Designing a minibinder against an ArnR1-like winged helix protein

The target was an ArnR1-like winged helix-turn-helix domain-containing protein from the TACK group.

Target sequence: MVDAMERRTRYDIYSDILETILRKGVSGITRISYGANLPVDRAKRAVAFLAERCLVKEEEYGGTRGYRLTARGGEFLQALKTVKKYLDSGLEE

Starting binder sequence: SNEDEEFKKRLVEILKMFLEQLEKALEKIDPDKRVAKRIRRLIKAIKTFVEMPHVLSAEDLEEIVEDIHKIVKILIRKAKREAQQ

Folding the sequences together gives this model.
């Protein structure tokens, strides 16, 4: 259990990406890579995965590519955050 | 693949079973209690995954179902204790 807290699950990574985009609104791959603490290549693959599933949408902003959350992406983020919160806390209190 | 889609359908059925268990436990406790609020939030999250099963790979959905199962076991145990008070 302690070792699991030092390592993100795959959907924790998706949650971190979606939250980064939520905070910024529209975010490019470099910002997502930094915000989700992922190498650029992994961030590109994860974002492509999320875009294919309509959780994020590619958008041009200032002449560069960026990504925004869709309504579906927002709902999915909330569900992931609930699971992560309860799992991490052990439902104390 | 068609096998992945069948596996996801099975995982969705497991999520629906969790919903049934949680809703039954909720009937037995005071809706204002902390455990009841937590159960309602988990129900909402599970319903989101049931409504959007194609968003995740079969492997990712399996991982979430396993994690939700751990949470369900804890909340059901807490709900039973609350119902005995």
């Amino acid at each position: 259990m302690v070792d699991a807290m030092e390592r993100r699950t795959r959907y924790d990574i998706y949650s971190d990406i979606l939250e980064t985009i939520l905070r910024k609104g529209v975010s490019g791959i470099t910002r997502i890579s930094y915000g989700a603490n992922l190498p650029v290549d992994r961030a590109k693959r994860a974002v492509a995965f999320l875009a294919e599933r309509c959780l994020v949408k590619e958008e041009e902003y200032g002449g560069t590519r960026g990504y925004r959350l869709t309504a579906r992406g927002g709902e999915f983020l909330q569900a992931l955050k609930t699971v992560k919160k309860y799992l991490d806390s052990g439902l104390e209190e | 693949s068609n096998e992945d889609e069948e596996f996801k359908k099975r995982l969705v059925e497991i999520l629906k079973m969790f919903l049934e268990q949680l809703e039954k436990a909720l009937e037995k406790i005071d809706p204002d209690k902390r455990v009841a609020k937590r159960i309602r939030r988990l129900i909402k999250a599970i319903k989101t995954f049931v409504e959007m099963p194609h968003v995740l790979s079969a492997e990712d959905l399996e991982e979430i179902v396993e994690d939700i199962h751990k949470i369900v076991k804890i909340l059901i145990r807490k709900a039973k204790r609350e119902a005995q008070q």

All structures and binding outcomes here were computed, and none was checked by experiment.

The first mutant was F49->Y + D60->M. Binder F49, in helix 2, lay against target F76, A79, L80 and V83, while D60, in helix 3, made a salt bridge to target R10 and a hydrogen bond to Y14. What the pair did to predicted binding was weaken it. Y49 hydrogen-bonded to the target's L80 backbone but left V83, and M60 traded the polar bonds for packing with target R10, Y14 and F49. Either burying a hydroxyl or losing the charge pair could have been the cost.

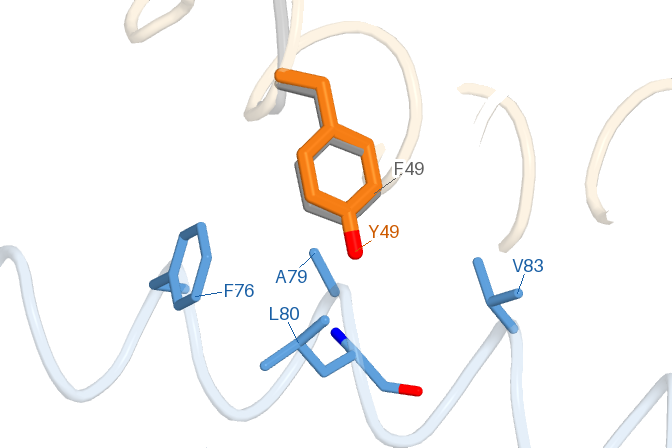
F49->Y is shown with the old side chain gray, the new one orange, and target F76, A79, L80 and V83 blue. Here and below, any dashes link polar atoms that lie close in one sampled model; the text counts only contacts that most of the models share.

I64->V + I71->Y changed two isoleucines of helix 3: I64 touched target Y11, and I71 touched V83, Y86 and L87. The computed binding call was a loss. V64 kept Y11, but Y71 reached only Y86, so the ring may have fitted poorly, although the mutations were not separated.

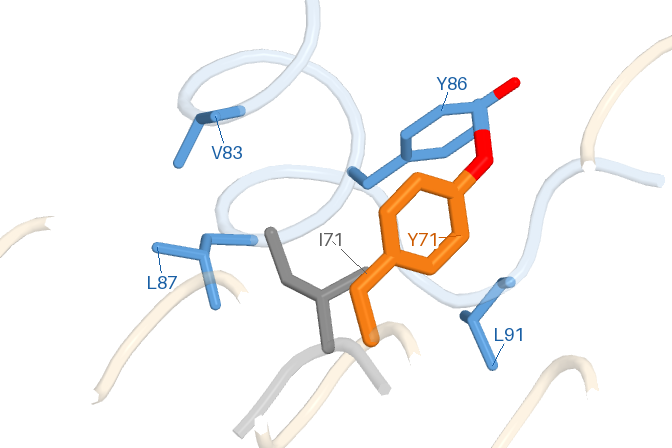
I71->Y is shown with target V83, Y86, L87 and L91.

A45->V enlarged a helix 2 residue facing target A79 and T82. Swapping it in was predicted to leave an about equally good binder. Valine kept both neighbors and binder R41 reached T82, but contacts with target F76, V83 and Y86 slipped elsewhere, perhaps cancelling any benefit.

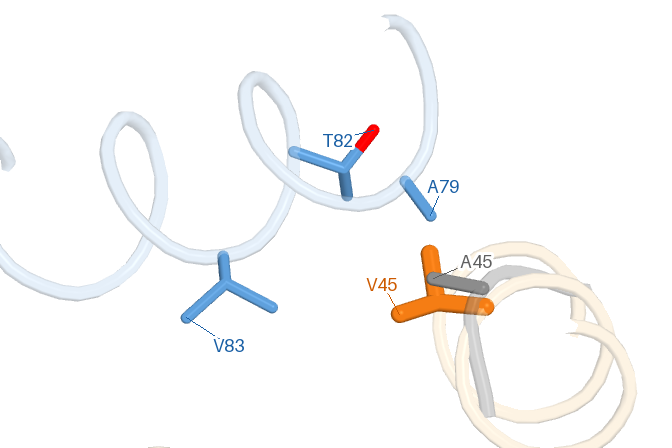
A45->V is shown with target A79, T82 and V83.

F49->V + E59->A shrank the ring lying on target F76, A79, L80 and V83 and removed a helix 3 glutamate with no lasting partner. This mutant was expected to bind about as avidly as the running best, still the starting design. Neither new residue held on to the target, though binder I64 now met V83. The ring was apparently more dispensable than its contacts suggested.

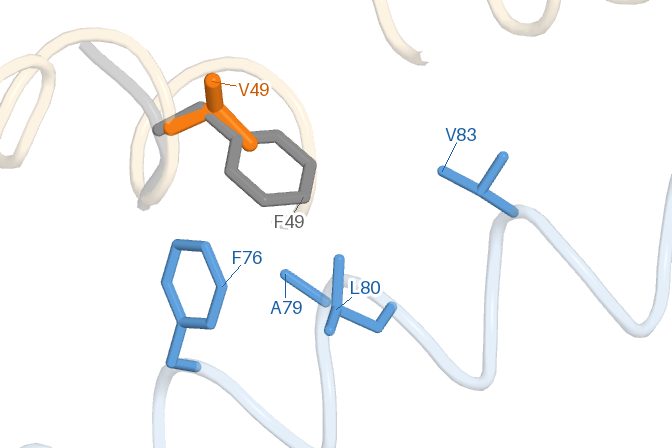
F49->V is shown with target F76, A79, L80 and V83.

Next came R38->W + I71->V. R38, in helix 2, leaned on target Y86 and L91, with a backbone hydrogen bond to Y86, and I71 sat among V83, Y86 and L87. The modelled effect was to leave binding much as it was. W38 kept the arginine's contacts and added target E93, while V71 gave up only V83. A backbone bond needs no particular side chain, which may explain some of the tolerance.

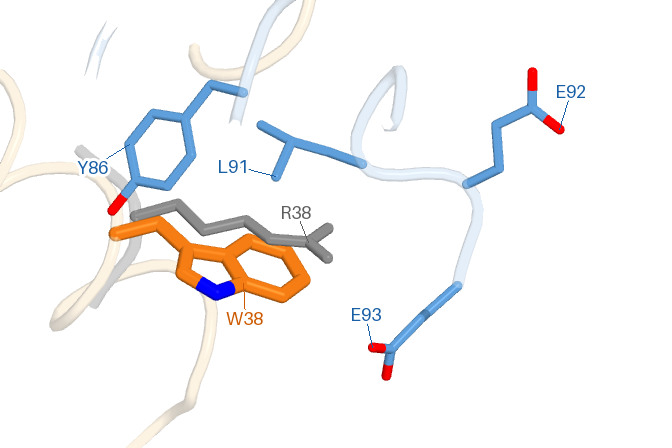
R38->W is shown with target Y86, L91, E92 and E93.

F49->Y + I71->V altered residues that together covered the target's hydrophobic face from F76 to L87. The mutant was predicted to bind less avidly than the running best. Y49 again bonded to the L80 backbone, and both positions lost V83. Since V71 had been tolerated beside W38, suspicion fell on the tyrosine, whose hydroxyl may not have repaid the cost of leaving water.

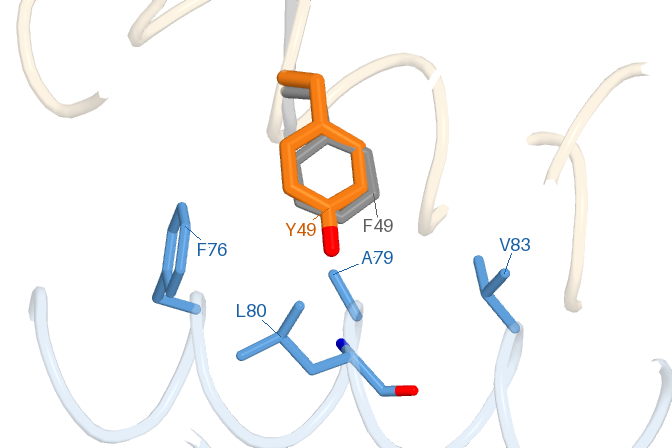
F49->Y is shown beside target F76, A79, L80 and V83.

L75->F replaced a helix 3 leucine resting on target L91. What it did to computed binding was leave it about the same. F75 turned to target Y86, as did binder R41 and L42, while R38 lost L91 and its bond to Y86. This looked like an even trade.

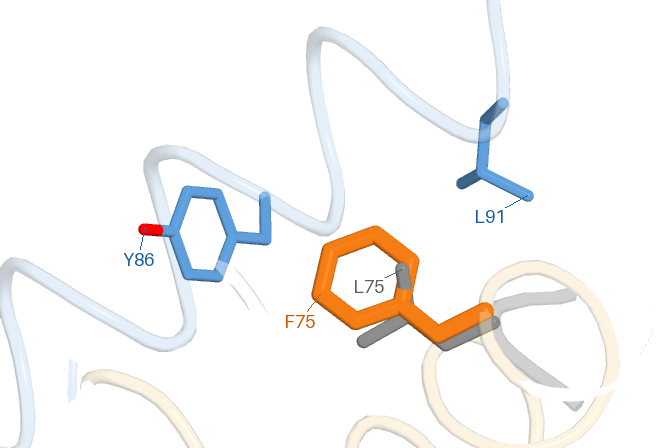
L75->F is shown with target Y86 and L91.

F49->I + V55->I changed the ring over target F76, A79, L80 and V83, along with a loop valine that touched target L55 and F76 and bonded through its backbone to R53. The predicted binding call was essentially no change. I55 preserved the valine's contacts, whereas I49 only grazed A79. Again a smaller nonpolar residue at 49 seemed acceptable where tyrosine had not.

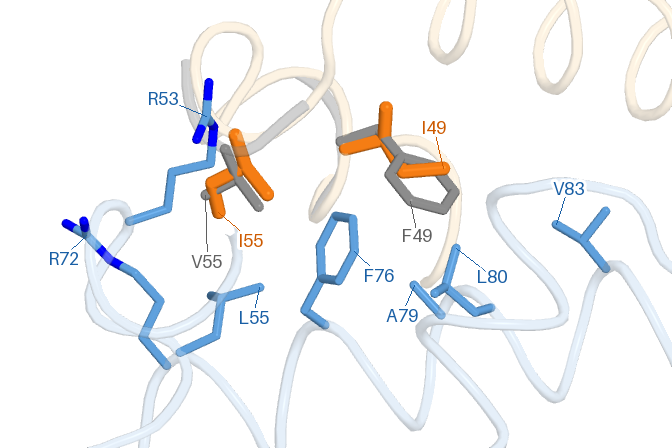
F49->I + V55->I is shown with target R53, L55, R72, F76, A79, L80 and V83.

E51->K + M52->Y lay where helix 2 runs into the loop. E51 had no stable partner, and M52 touched target R72. Swapping in the pair gave a stronger predicted binder, which became the running best. K51 formed a salt bridge with target E75, and Y52 hydrogen-bonded to the same glutamate while staying against R72. Satisfying this acidic group probably drove the gain, though neither mutation could be credited alone.

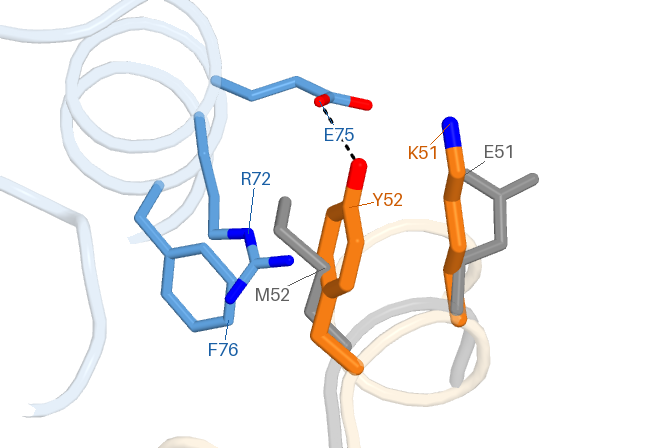
E51->K + M52->Y is shown with target R72, E75 and F76.

On that design, V55->Y + I71->R replaced the valine nestled against target R53, L55 and F76 and the isoleucine on V83, Y86 and L87. The mutant was expected to bind far less avidly than the running best. Y55 lost R53, backbone bond included, R71 kept only Y86, and binder Y52 lost its R72 contact and E75 bond. The bulky ring may have displaced the loop, and a charge likely suited the hydrophobic site at 71 poorly.

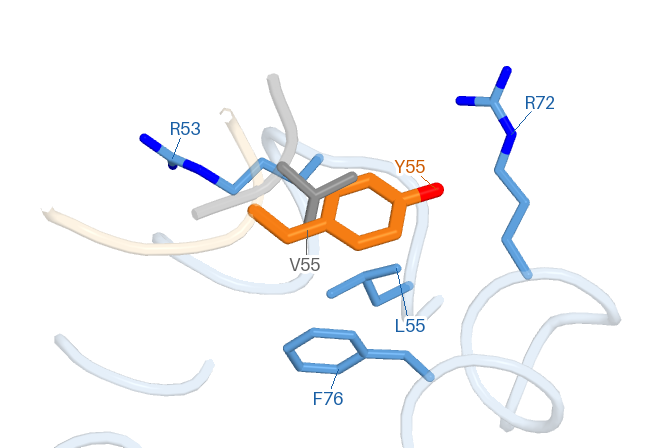
V55->Y is shown with target R53, L55, R72 and F76.

S57->L changed a loop serine that made no persistent contact. Its effect on predicted binding was to strengthen it, and it was carried forward. L57 settled against the target's own F49. Leucine presumably covered an aromatic surface that serine was too short and polar to use.

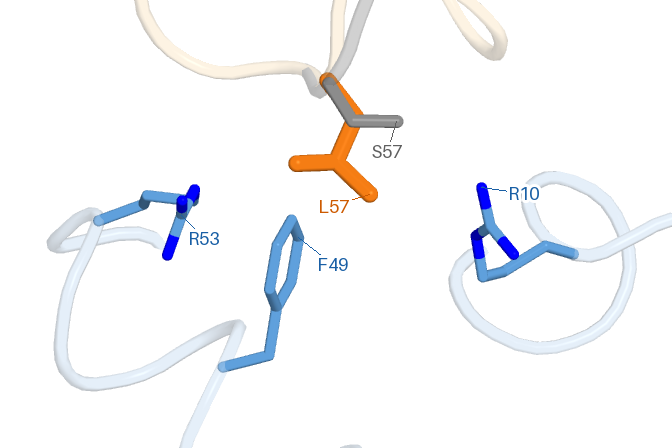
S57->L is shown with target R10, F49 and R53.

In H54->R + I64->L, the loop histidine had only brushed target R72, and the isoleucine had touched Y11. The computed binding call was a gain, and both mutations joined the running best. L64 kept Y11 and added target L80 and V83, while R54 merely skimmed R53. Leucine branches farther from the backbone and plausibly filled this space better, but its contribution was not isolated.

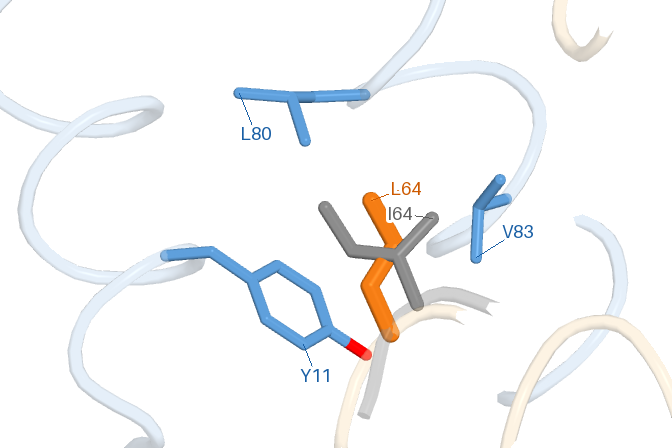
I64->L is shown with target Y11, L80 and V83.

I71->V, now alone, trimmed the side chain lying on target V83, Y86 and L87. The swap was predicted to leave a comparable binder. V71 held Y86 and L87 and binder K70 reached L87, though both V71 and L64 lost V83. The extra carbon evidently mattered little, supporting the earlier suspicion of F49->Y.

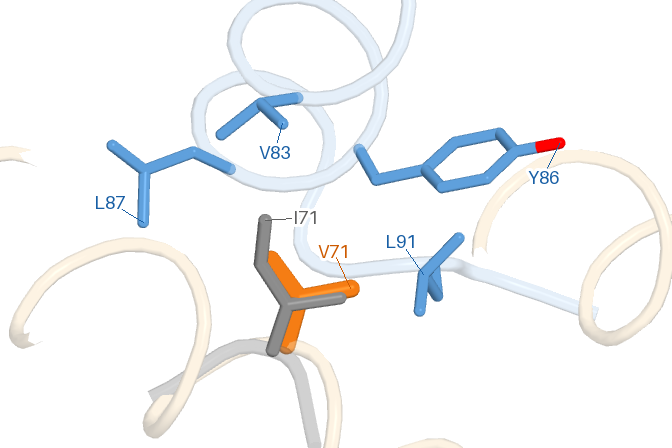
I71->V is shown with target V83, Y86, L87 and L91.

K78->G removed a helix 3 side chain that lay along target L91 and hydrogen-bonded to its backbone. The mutant was expected to bind about as avidly as the running best. G78 made no lasting contact, and binder R38 lost its bond to target G90. These interactions with the target's tail were probably too exposed to contribute much.

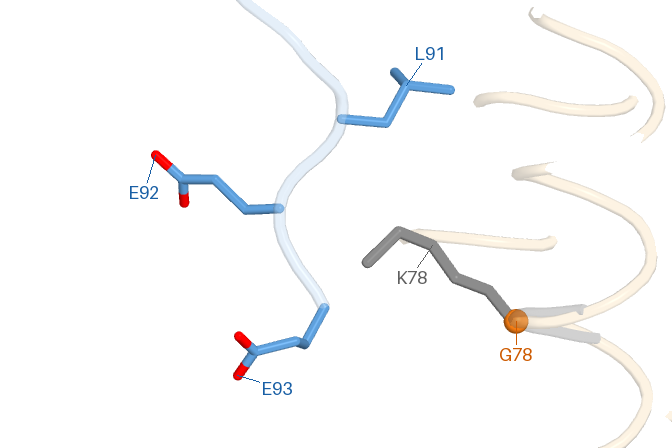
K78->G is shown with target L91, E92 and E93.

T48->E + E63->L changed a helix 2 threonine against target E75, F76 and A79 and a helix 3 glutamate against T9. What the pair did to modelled binding was weaken it greatly. E48 put a negative charge beside target E75, and binder K51 and Y52 both lost their hold on that residue. L63 only brushed target T9 and Y11. Repulsion at E75 was the likelier cause, although L63 may have contributed.

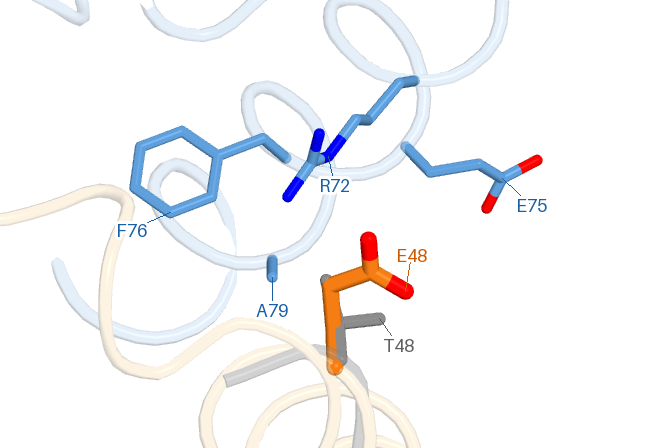
T48->E is shown with target R72, E75, F76 and A79.

R38->M + T48->I replaced that same threonine and the arginine engaging target Y86, G90 and L91. The predicted binding call was no real change. M38 lost only the bond to G90, and I48 kept target E75, F76 and A79, though binder Y52 lay less closely against E75. Position 48 thus seemed not to need its hydroxyl, consistent with charge having been glutamate's problem.

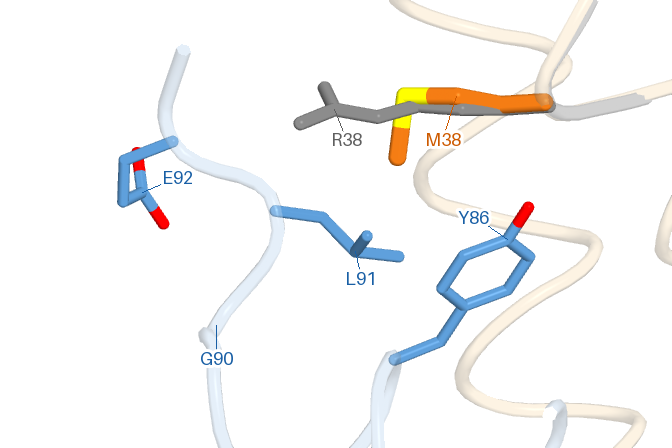
R38->M is shown with target Y86, G90, L91 and E92.

R41->K altered a helix 2 residue in slight contact with target T82 and Y86. Swapping in lysine left a similarly good binder by prediction. K41 came near the like-charged target K85 without evident penalty, perhaps because flexible lysines at the rim can turn toward water.

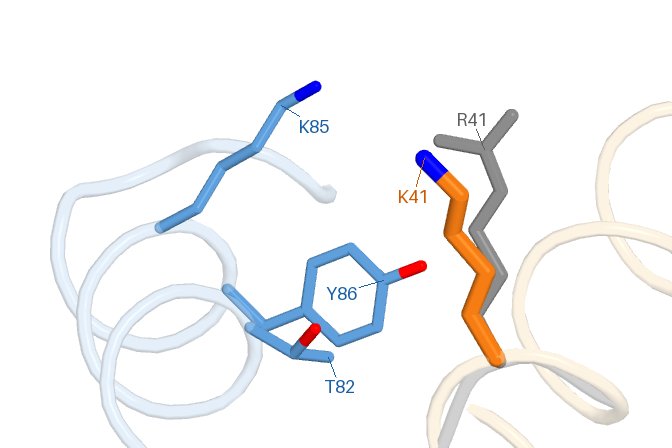
R41->K is shown with target T82, K85 and Y86.

L75->F was tried again on the running best, where the leucine still rested on target L91. The mutant was predicted to bind about as avidly as that design. F75 and binder R41 met target Y86, while R38 and K78 left L91 and R38 lost its bond to Y86. As before, gains and losses appeared to balance.

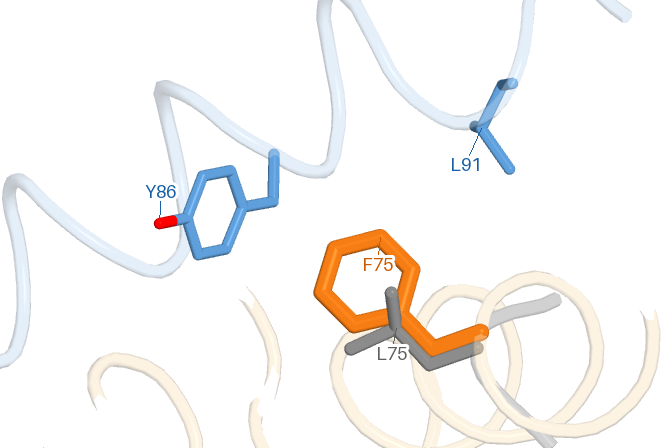
L75->F is shown beside target Y86 and L91.

Y52->Q + I76->V replaced the tyrosine that lay across target R72, E75 and F76 and bonded to E75, together with a helix 3 isoleucine lacking any stable target contact. The computed effect was to weaken binding sharply. The mutant could not be placed reliably on the target, so its contacts offered no explanation. Loss of the ring was a plausible cause, but an effect of V76 on the binder's fold could not be excluded.

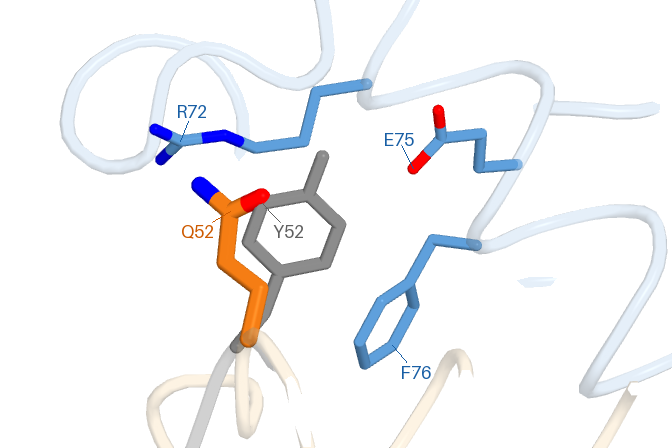
Y52->Q, overlaid on the earlier design's pose, is shown with target R72, E75 and F76.

The best design overall carried E51->K + M52->Y + H54->R + S57->L + I64->L. It was predicted to bind far better than the start, with a confidently modelled interface.

Final binder sequence: SNEDEEFKKRLVEILKMFLEQLEKALEKIDPDKRVAKRIRRLIKAIKTFVKYPRVLLAEDLEELVEDIHKIVKILIRKAKREAQQ

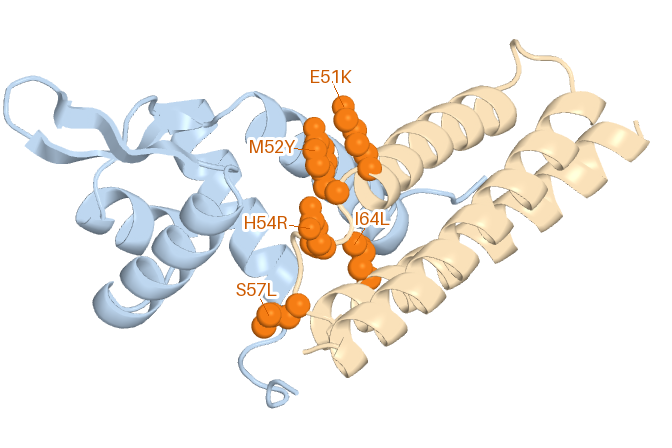
The final complex is shown with the target pale blue, the binder pale orange, and side chains that differ from the start as orange spheres.

For this target, the predictions favor nonpolar packing along the face from F76 to L87, with polar partners for E75 beside it. On the binder, that means lysine at 51 together with tyrosine at 52, and an uncharged residue such as threonine or isoleucine at 48. They also favor leucine at 57 to cover target F49, leucine at 64 (tested only with R54) to span target Y11, L80 and V83, and valine or isoleucine at 55 and 71. Aspartate at 60, paired with target R10, seems worth keeping, whereas binder positions 38, 41, 45, 75 and 78 tolerated the changes tried.

The warnings all come from double mutants, so they are less certain. The predictions argue against an acid at binder position 48, tyrosine at 49, loss of the ring at 52, a bulky ring at 55, and a large aromatic or charged side chain at 71.